Student: Which surface does this minibinder cover on its target, the HEPN domain-containing protein from Methylocystis?

The target sequence is: MVPMFPQLSSGSTALDYLSLARQYQAAAIQLSGYINGGQINWPAYMLVFHGCELALKAYSLRHAPAVHLPKHSLKNLYAIASAHGFSLSSDSIAALDVLEDMHADHWPRYPDNRSGRVLDVEALAGDLLESLIRAVSASF

The starting binder, 67 residues long, is: QTERERKFEEFKRAFEEFKENGKVTFVEVDQADIKYLREFERENGMSIAEKFRFLKALNEAYDRQRQ

Predicted complex (target, then binder):
Amino acid sequence: MVPMFPQLSSGSTALDYLSLARQYQAAAIQLSGYINGGQINWPAYMLVFHGCELALKAYSLRHAPAVHLPKHSLKNLYAIASAHGFSLSSDSIAALDVLEDMHADHWPRYPDNRSGRVLDVEALAGDLLESLIRAVSASF
Amino acid sequence: QTERERKFEEFKRAFEEFKENGKVTFVEVDQADIKYLREFERENGMSIAEKFRFLKALNEAYDRQRQ
């Protein structure tokens, strides 16, 4: 007899989002290891930013499944999660604010005259996104 | 004076200005310097938020210099 695996509801969906955030984190770390000369690894940055979105959405899918989730605002996603009990260190909250500010300027998404800028994608993935994933995971 | 020592002196000056004024006036930095920036941050015990605030300030200074 072949075993059947049941389809799970919103709780399973929340775990899928968190799992995907970890996959984006891992991909960003791996991608940032490819030498890109003296240029910022913008694709790896985008993977980290999306990982942050997925992790924050995972929290709300688990703890506030009826709430509408905005598409592209880390500040709004955090505000919804926080209103439903999400706890993050003040240092990580401040870092998240900085990331949102940098992203809101469309600064990292376009190839333009921004050569010479510096961005530590490994720290974004290994420090900030890791702290988010750990905090969300701990709430499950 | 080694490249590392020169970059550390530049980051130290920039970080002191950032702590005092909330911004960096002038910096010569690019992605090739990331290894020195990481070492500087580690030696100064910088928190996650401090690292990203400083990084943002360095990039803003660079942007102003290009005008």

Tutor: It covers a helical patch and the loops beside it. On the target's helices, nonpolar A95, V98, A123, L124 and L128 are bordered by acidic D91, E122 and D127. The target's loops supply G38 to I40 and the stretch from S115 to D120. The binder meets this surface mainly with its second and third helices. All the structures and binding effects we discuss are computed, and none is measured in a laboratory.

Student: Each variant is compared with the parent, the best design so far. What do D30E, Q31A and A49G together do to the interaction?

Tutor: They are predicted to loosen it greatly, so the parent stays. In helix 2, binder Q31 lies against target G38, Q39 and I40 and hydrogen-bonds to the L119 backbone, whereas alanine only grazes the target. In helix 3, A49G loses a backbone hydrogen bond to target D91. Loop position 30 makes little contact either way. Both losses could matter, but their effects cannot be separated.

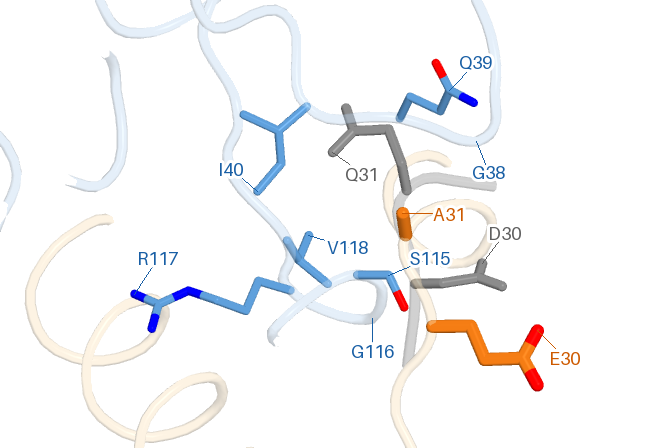
Q31A and D30E near target G38 to I40 and S115 to V118, with old side chains gray, new ones orange and target residues blue. Here and below, any dashes link polar atoms that lie close in one sampled model; the description keeps to bonds found in a majority of the models.

Student: True or false: R38E with D63E strengthens binding.

Tutor: False; predicted binding gets much weaker. Binder R38, in helix 2, forms salt bridges with target D120 and E122, and glutamate puts a negative charge beside both. In helix 3, D63E keeps the bridge to target R117 and adds one to R114, so the charge reversal is the likelier cause.

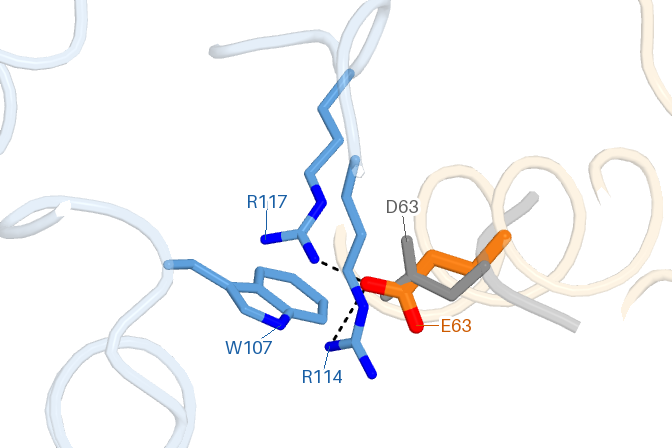
D63E with target W107, R114 and R117.

Student: Is the combination of D30K, F52D and D63F harmful or helpful?

Tutor: Very harmful, apparently, and the prediction gives no reliable placement for the binder. In the parent, F52 of helix 3 sits among target A95, V98, A123, L124 and L128, where burying a charged aspartate would probably be costly. D63F also removes the charge that pairs with target R117.

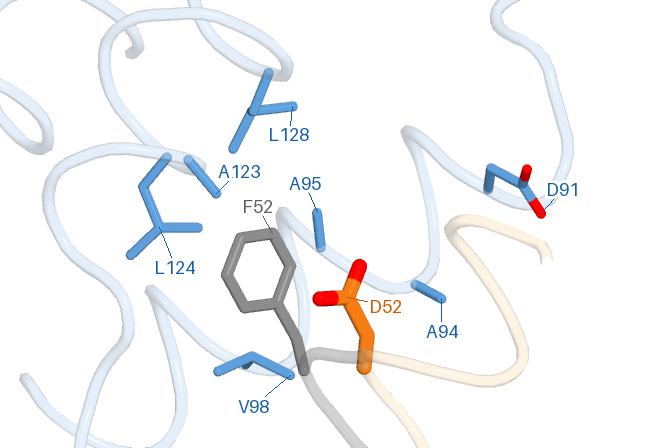
F52D with target A95, V98, A123, L124 and L128.

Student: Do Q31T and K56R give the target a stronger partner than the parent?

Tutor: No, a far weaker one is predicted, with a binding position too uncertain to read. Threonine may be too short to reach the target L119 backbone as glutamine does. Binder K56, in helix 3, rests on target V98 in the parent, and its replacement could also contribute.

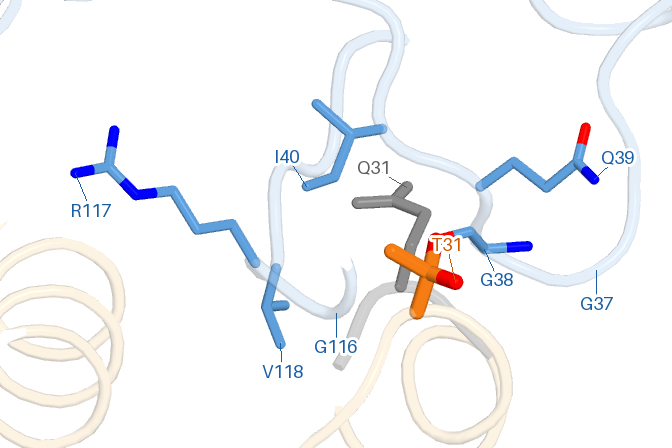
Q31T with target G37 to I40 and G116 to V118.

Student: Do D30S and E60D leave affinity intact?

Tutor: No, predicted affinity actually increases, and this variant becomes the parent. The contacts do not explain why. Binder position 30 only brushes the target loop around R117 and V118, before and after, and position 60 in helix 3 has no lasting contact in either form.

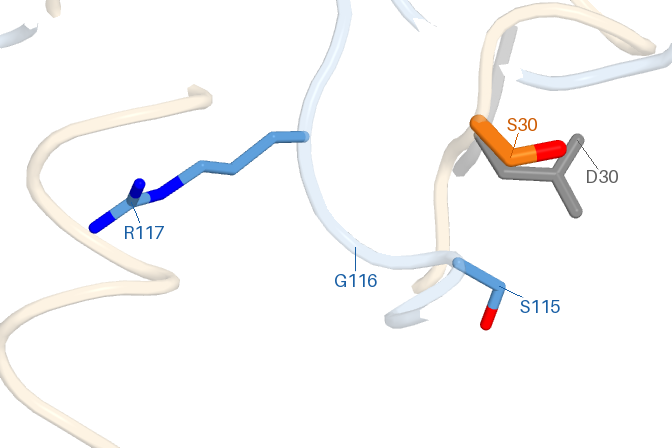
D30S with target S115, G116 and R117.

Student: Say what R66K does to the interaction.

Tutor: Nothing notable; the modelled interaction holds, and the parent keeps R66. This arginine, near the end of helix 3, is close to the similarly charged target R117. Lysine just skims target R114, while binder Y62 loses its contact with target R117. These small changes may offset each other.

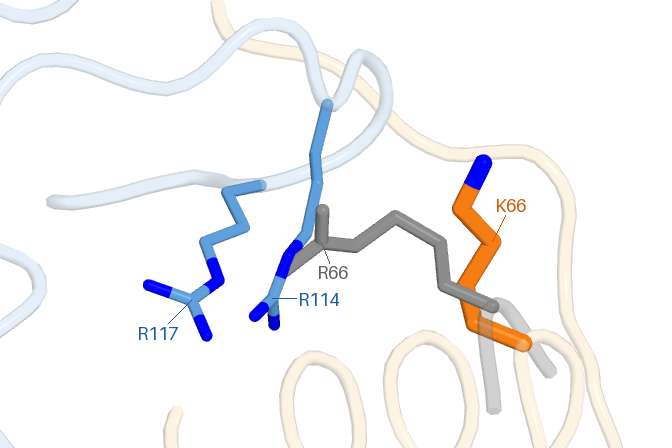
R66K with target R114 and R117.

Student: True or false: S47E strengthens binding.

Tutor: False; computed binding gets far weaker. Binder S47, in the loop before helix 3, hydrogen-bonds to target D91. Glutamate instead presses a negative charge against that aspartate, so repulsion is the likely problem.

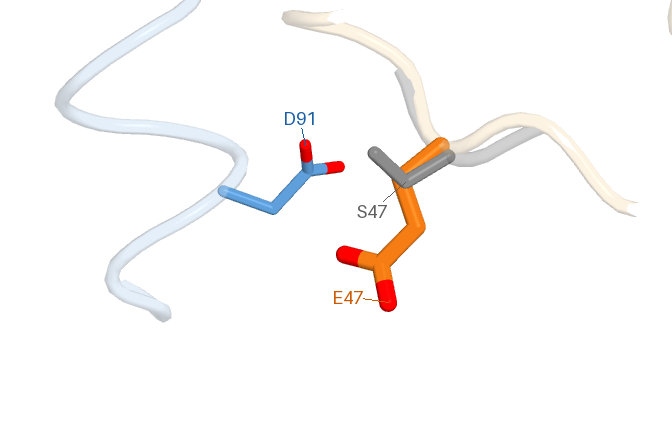
S47E with target D91.

Student: Is V29A harmful or helpful?

Tutor: Harmful, according to the prediction. The binder's loop residue V29 leans on target V118, which alanine hardly reaches. Binder I48, A49 and F52 also lose some contact with the target helices, suggesting that this small nonpolar contact helps seat the wider interface.

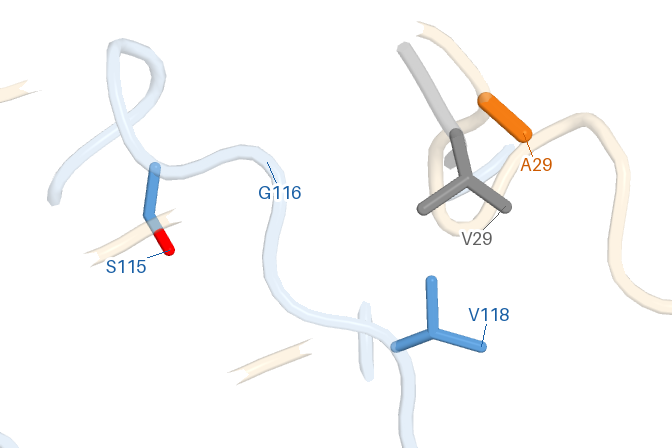
V29A with target S115, G116 and V118.

Student: Would I48Q with R53M make a stronger partner for the target?

Tutor: No, a much weaker one is expected. At the start of helix 3, binder I48 touches target A95, D127 and L128, and glutamine retains only D127. The hydrogen bonds from binder positions 47, 48 and 49 to target D91 all disappear. Position 53, further along the helix, stays marginal, so I suspect the polar glutamine suits this largely nonpolar site poorly.

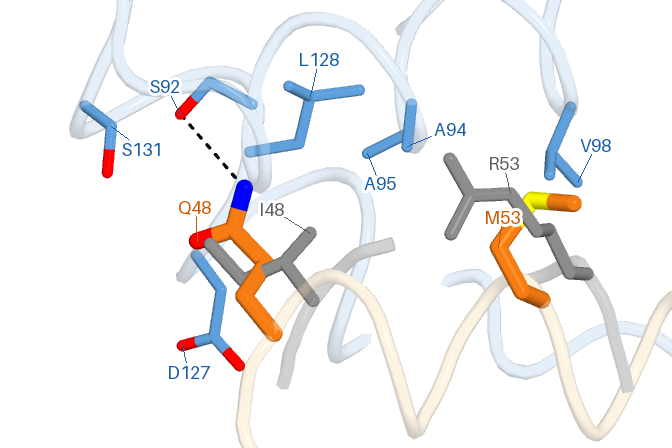
I48Q and R53M with target A94, A95, V98, D127 and L128.

Student: Does R38E alone leave affinity intact?

Tutor: No, predicted affinity drops. The salt bridges to target D120 and E122 give way to like charges at close range. Binder R42 picks up a bridge to target E122, but seemingly cannot make up the loss. With the substitution isolated, the case for a positive charge here is firmer.

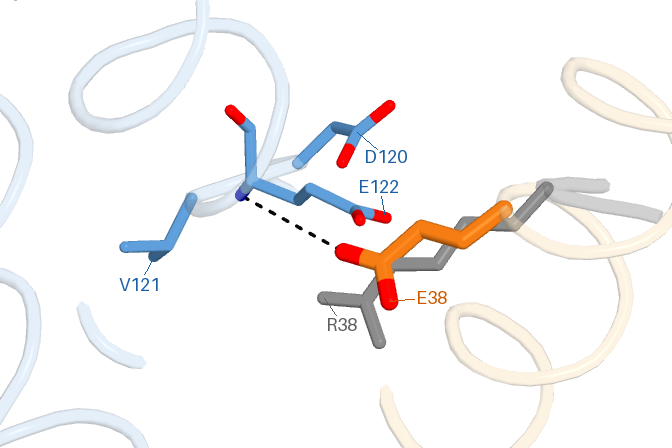
R38E with target D120, V121 and E122.

Student: What does S47P do to the interaction?

Tutor: It tightens the predicted interaction and joins the parent. Proline gives up serine's hydrogen bond and scarcely meets target D91, while neighbouring binder I48 gains contact with that residue. So the serine bond appears dispensable. Proline restricts the backbone and may steady the entry to helix 3, without the charge that glutamate brings.

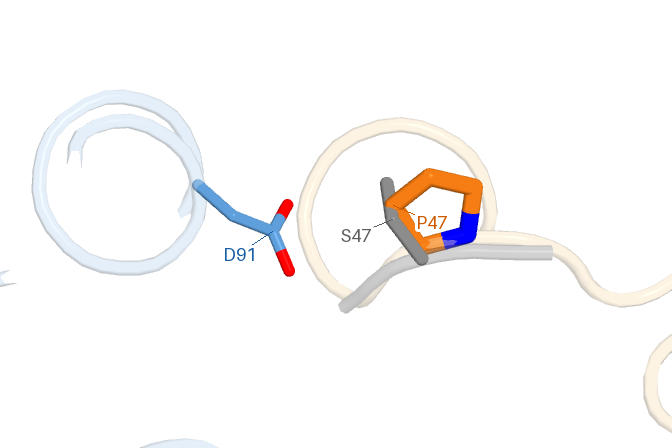
S47P with target D91.

Student: True or false: V29L, I48L and R53A together strengthen binding.

Tutor: False; modelled binding gets weaker. Binder L29 still meets target V118. L48 keeps the backbone hydrogen bond to target D91, trading its other contact there for target L128, and position 53 remains peripheral. Binder Q31 loses target Q39, yet K56 gains a salt bridge to target D105. These mixed changes point to no clear cause.

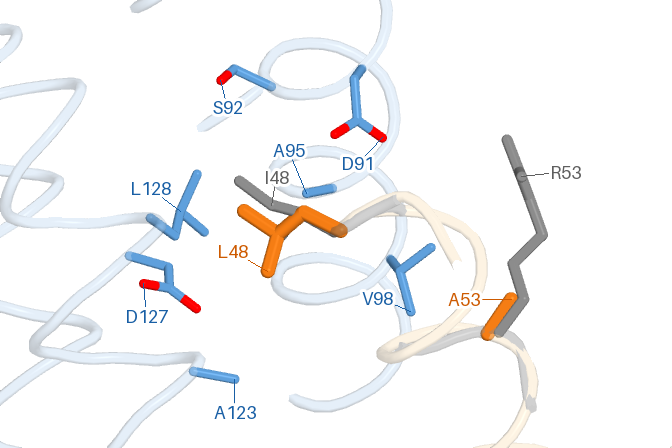
I48L and R53A with target D91, A95, V98, D127 and L128.

Student: Are Q31Y, L55I and Y62R harmful or helpful as a set?

Tutor: Very harmful in the prediction, which settles on no dependable binding arrangement. All three parent residues touch target loops: Q31 bonds to the target L119 backbone, and in helix 3, L55 covers target V118 and L119 while Y62 lies along target R114, G116 and R117. A bulky tyrosine may not fit in glutamine's place, but any of the three could be responsible.

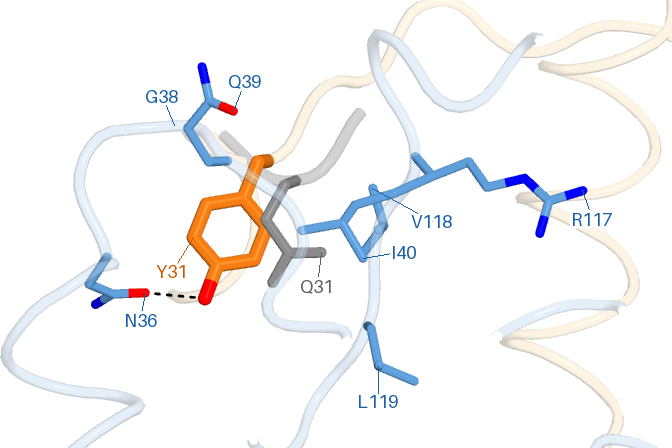
Q31Y with target G38 to I40 and R117 to L119.

Student: Does F52L give the target a stronger partner?

Tutor: No, a weaker one, as computed. Leucine keeps contact with target A95, V98 and L124 but misses A123 and L128. Being nonpolar seems insufficient here, and the larger aromatic ring probably fills the space better.

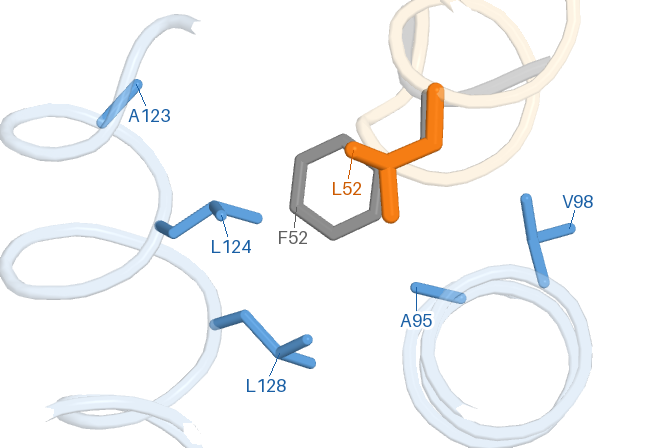
F52L with target A95, V98, A123, L124 and L128.

Student: Is affinity intact after S30I?

Tutor: No, predicted affinity drops sharply, and the binder's placement becomes uncertain. Binder S30 makes only glancing contact with target S115 to V118, so lost contacts explain little. Perhaps a bulky, branched side chain crowds this spot or distorts the loop leading to binder Q31.

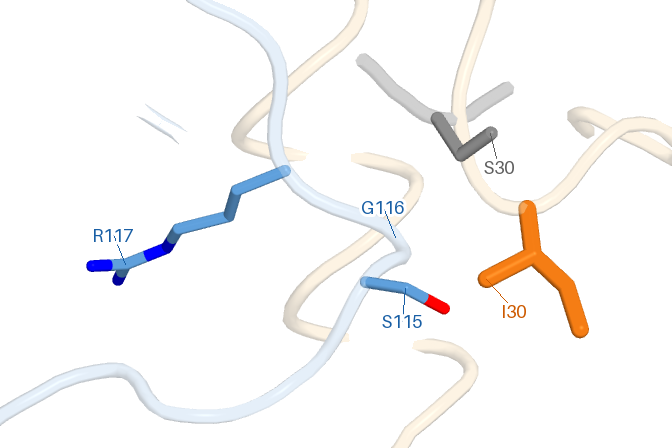
S30I, with the variant laid onto the parent's pose, near target S115, G116 and R117.

Student: Say what I34L, R53W and Y62F do to the interaction.

Tutor: They loosen it considerably in the prediction. In helix 2, L34 preserves the contacts with target V118 and D120, and W53 gains a closer fit against target A94 and V98. But F62, lacking tyrosine's hydroxyl, keeps target G116 while losing R114 and R117, and binder Q31, R38 and I48 each lose some contact. The hydroxyl may matter, or tryptophan's bulk may shift the binder.

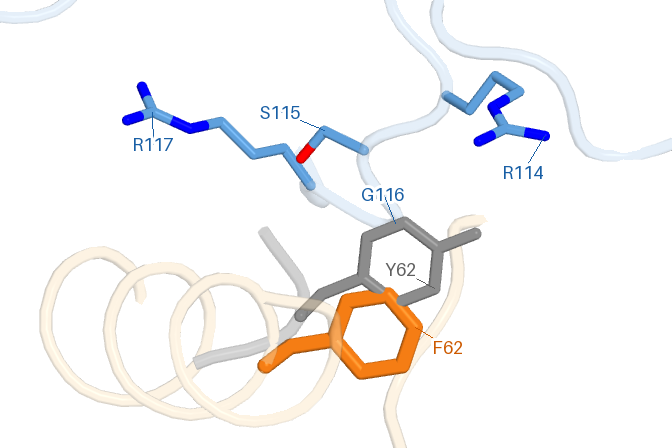
Y62F with target R114 to R117.

Student: True or false: I48L, K51R and L55Q together strengthen binding.

Tutor: True, predicted binding improves, and all three helix 3 substitutions enter the parent. K51R moves a salt bridge from target D127 to D120. L55Q exchanges nonpolar contact with target V118 and L119 for a hydrogen bond to the D120 backbone. Binder L48 keeps its backbone bond to target D91 and reaches L128. The added polar contacts at target D120 may explain the gain, though no substitution is isolated.

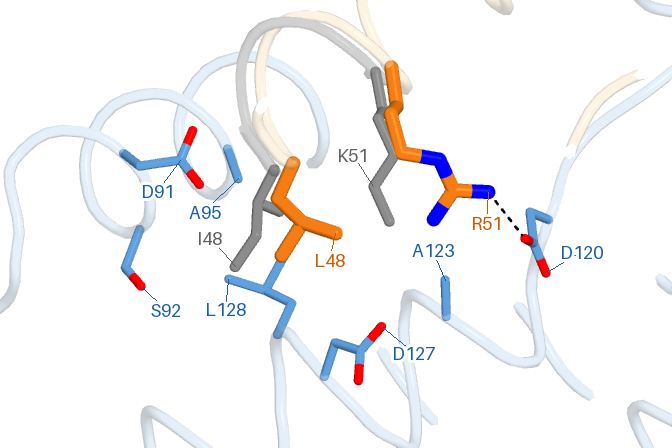
I48L and K51R with target D91, A95, D120, D127 and L128.

Student: Is combining A49K, K56V and N59W harmful or helpful?

Tutor: Very harmful, the prediction suggests. Binder positions 48 and 49 both lose their backbone hydrogen bonds to target D91, and V56 gives up lysine's contacts with target D101 and M102. Further along helix 3, W59 spreads over target G116 to L119 but lacks asparagine's hydrogen bonds to the R117 and V118 backbone. The extra bulk apparently cannot repay these losses.

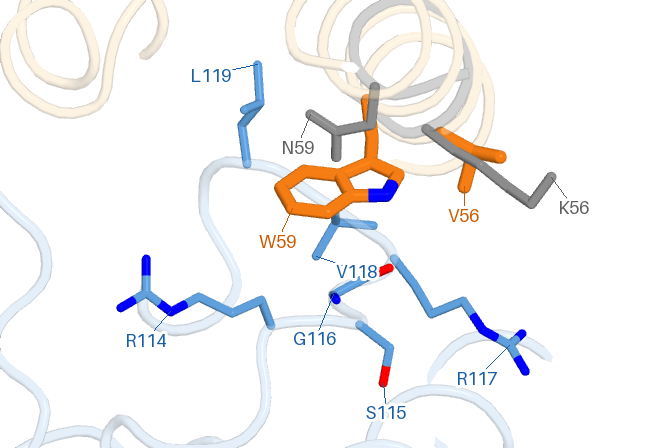
N59W and K56V, with the old binder laid onto the new pose, near target R114 to L119.

Student: Does L37F make a stronger partner than the parent?

Tutor: No, a weaker one is predicted. Leucine and phenylalanine at this helix 2 position both rest against target V118, so the contacts leave the drop unexplained.

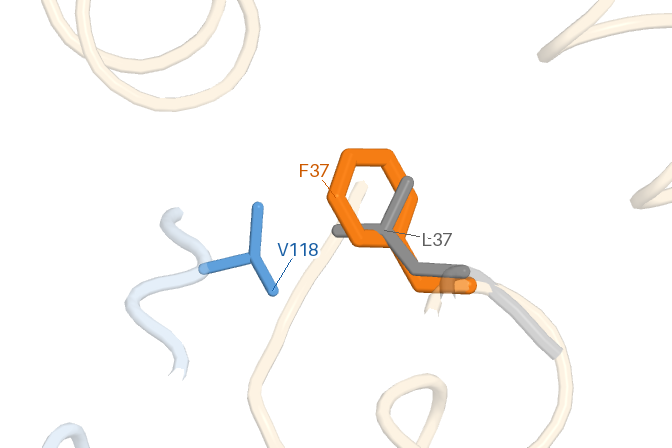
L37F with target V118.

Student: Which design is best overall?

Tutor: The one carrying D30S, S47P, I48L, K51R, L55Q and E60D. It is predicted to bind far better than the starting design, and its interface is modelled with confidence.

Its sequence is: QTERERKFEEFKRAFEEFKENGKVTFVEVSQADIKYLREFERENGMPLAERFRFQKALNDAYDRQRQ

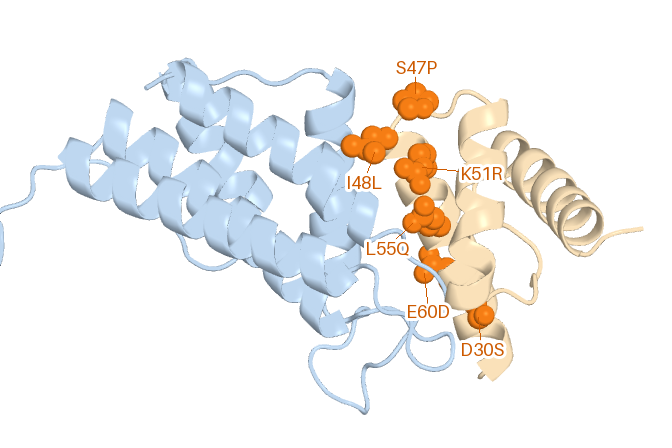
The whole final complex, with the target pale blue, the binder pale orange and side chains that differ from the start as orange spheres.

Student: What does this target want from a binder?

Tutor: On the target's helical patch, the predictions favor aromatic F52 and an aliphatic residue at binder position 48, with the backbone of positions 48 and 49 hydrogen-bonded to target D91 and a proline just before them. Facing target D120 and E122, they favor positively charged R38. Binder R51 and Q55 also engage target D120, though their support comes only as a group with L48.

Along the target's loops, they favor binder V29 and L37 against target V118, and a small serine at binder position 30. The best design also keeps Q31 and N59, whose amides suit exposed target backbone, and Y62 against target R117, but the evidence for those three comes from combined substitutions.

The predictions argue against acidic side chains at binder positions 38 and 47, smaller ones at 29 and 52, and bulkier ones at 30 and 37. More tentatively, they disfavor polar residues at 48 and 52, and added bulk that comes at the expense of hydrogen bonds to the target.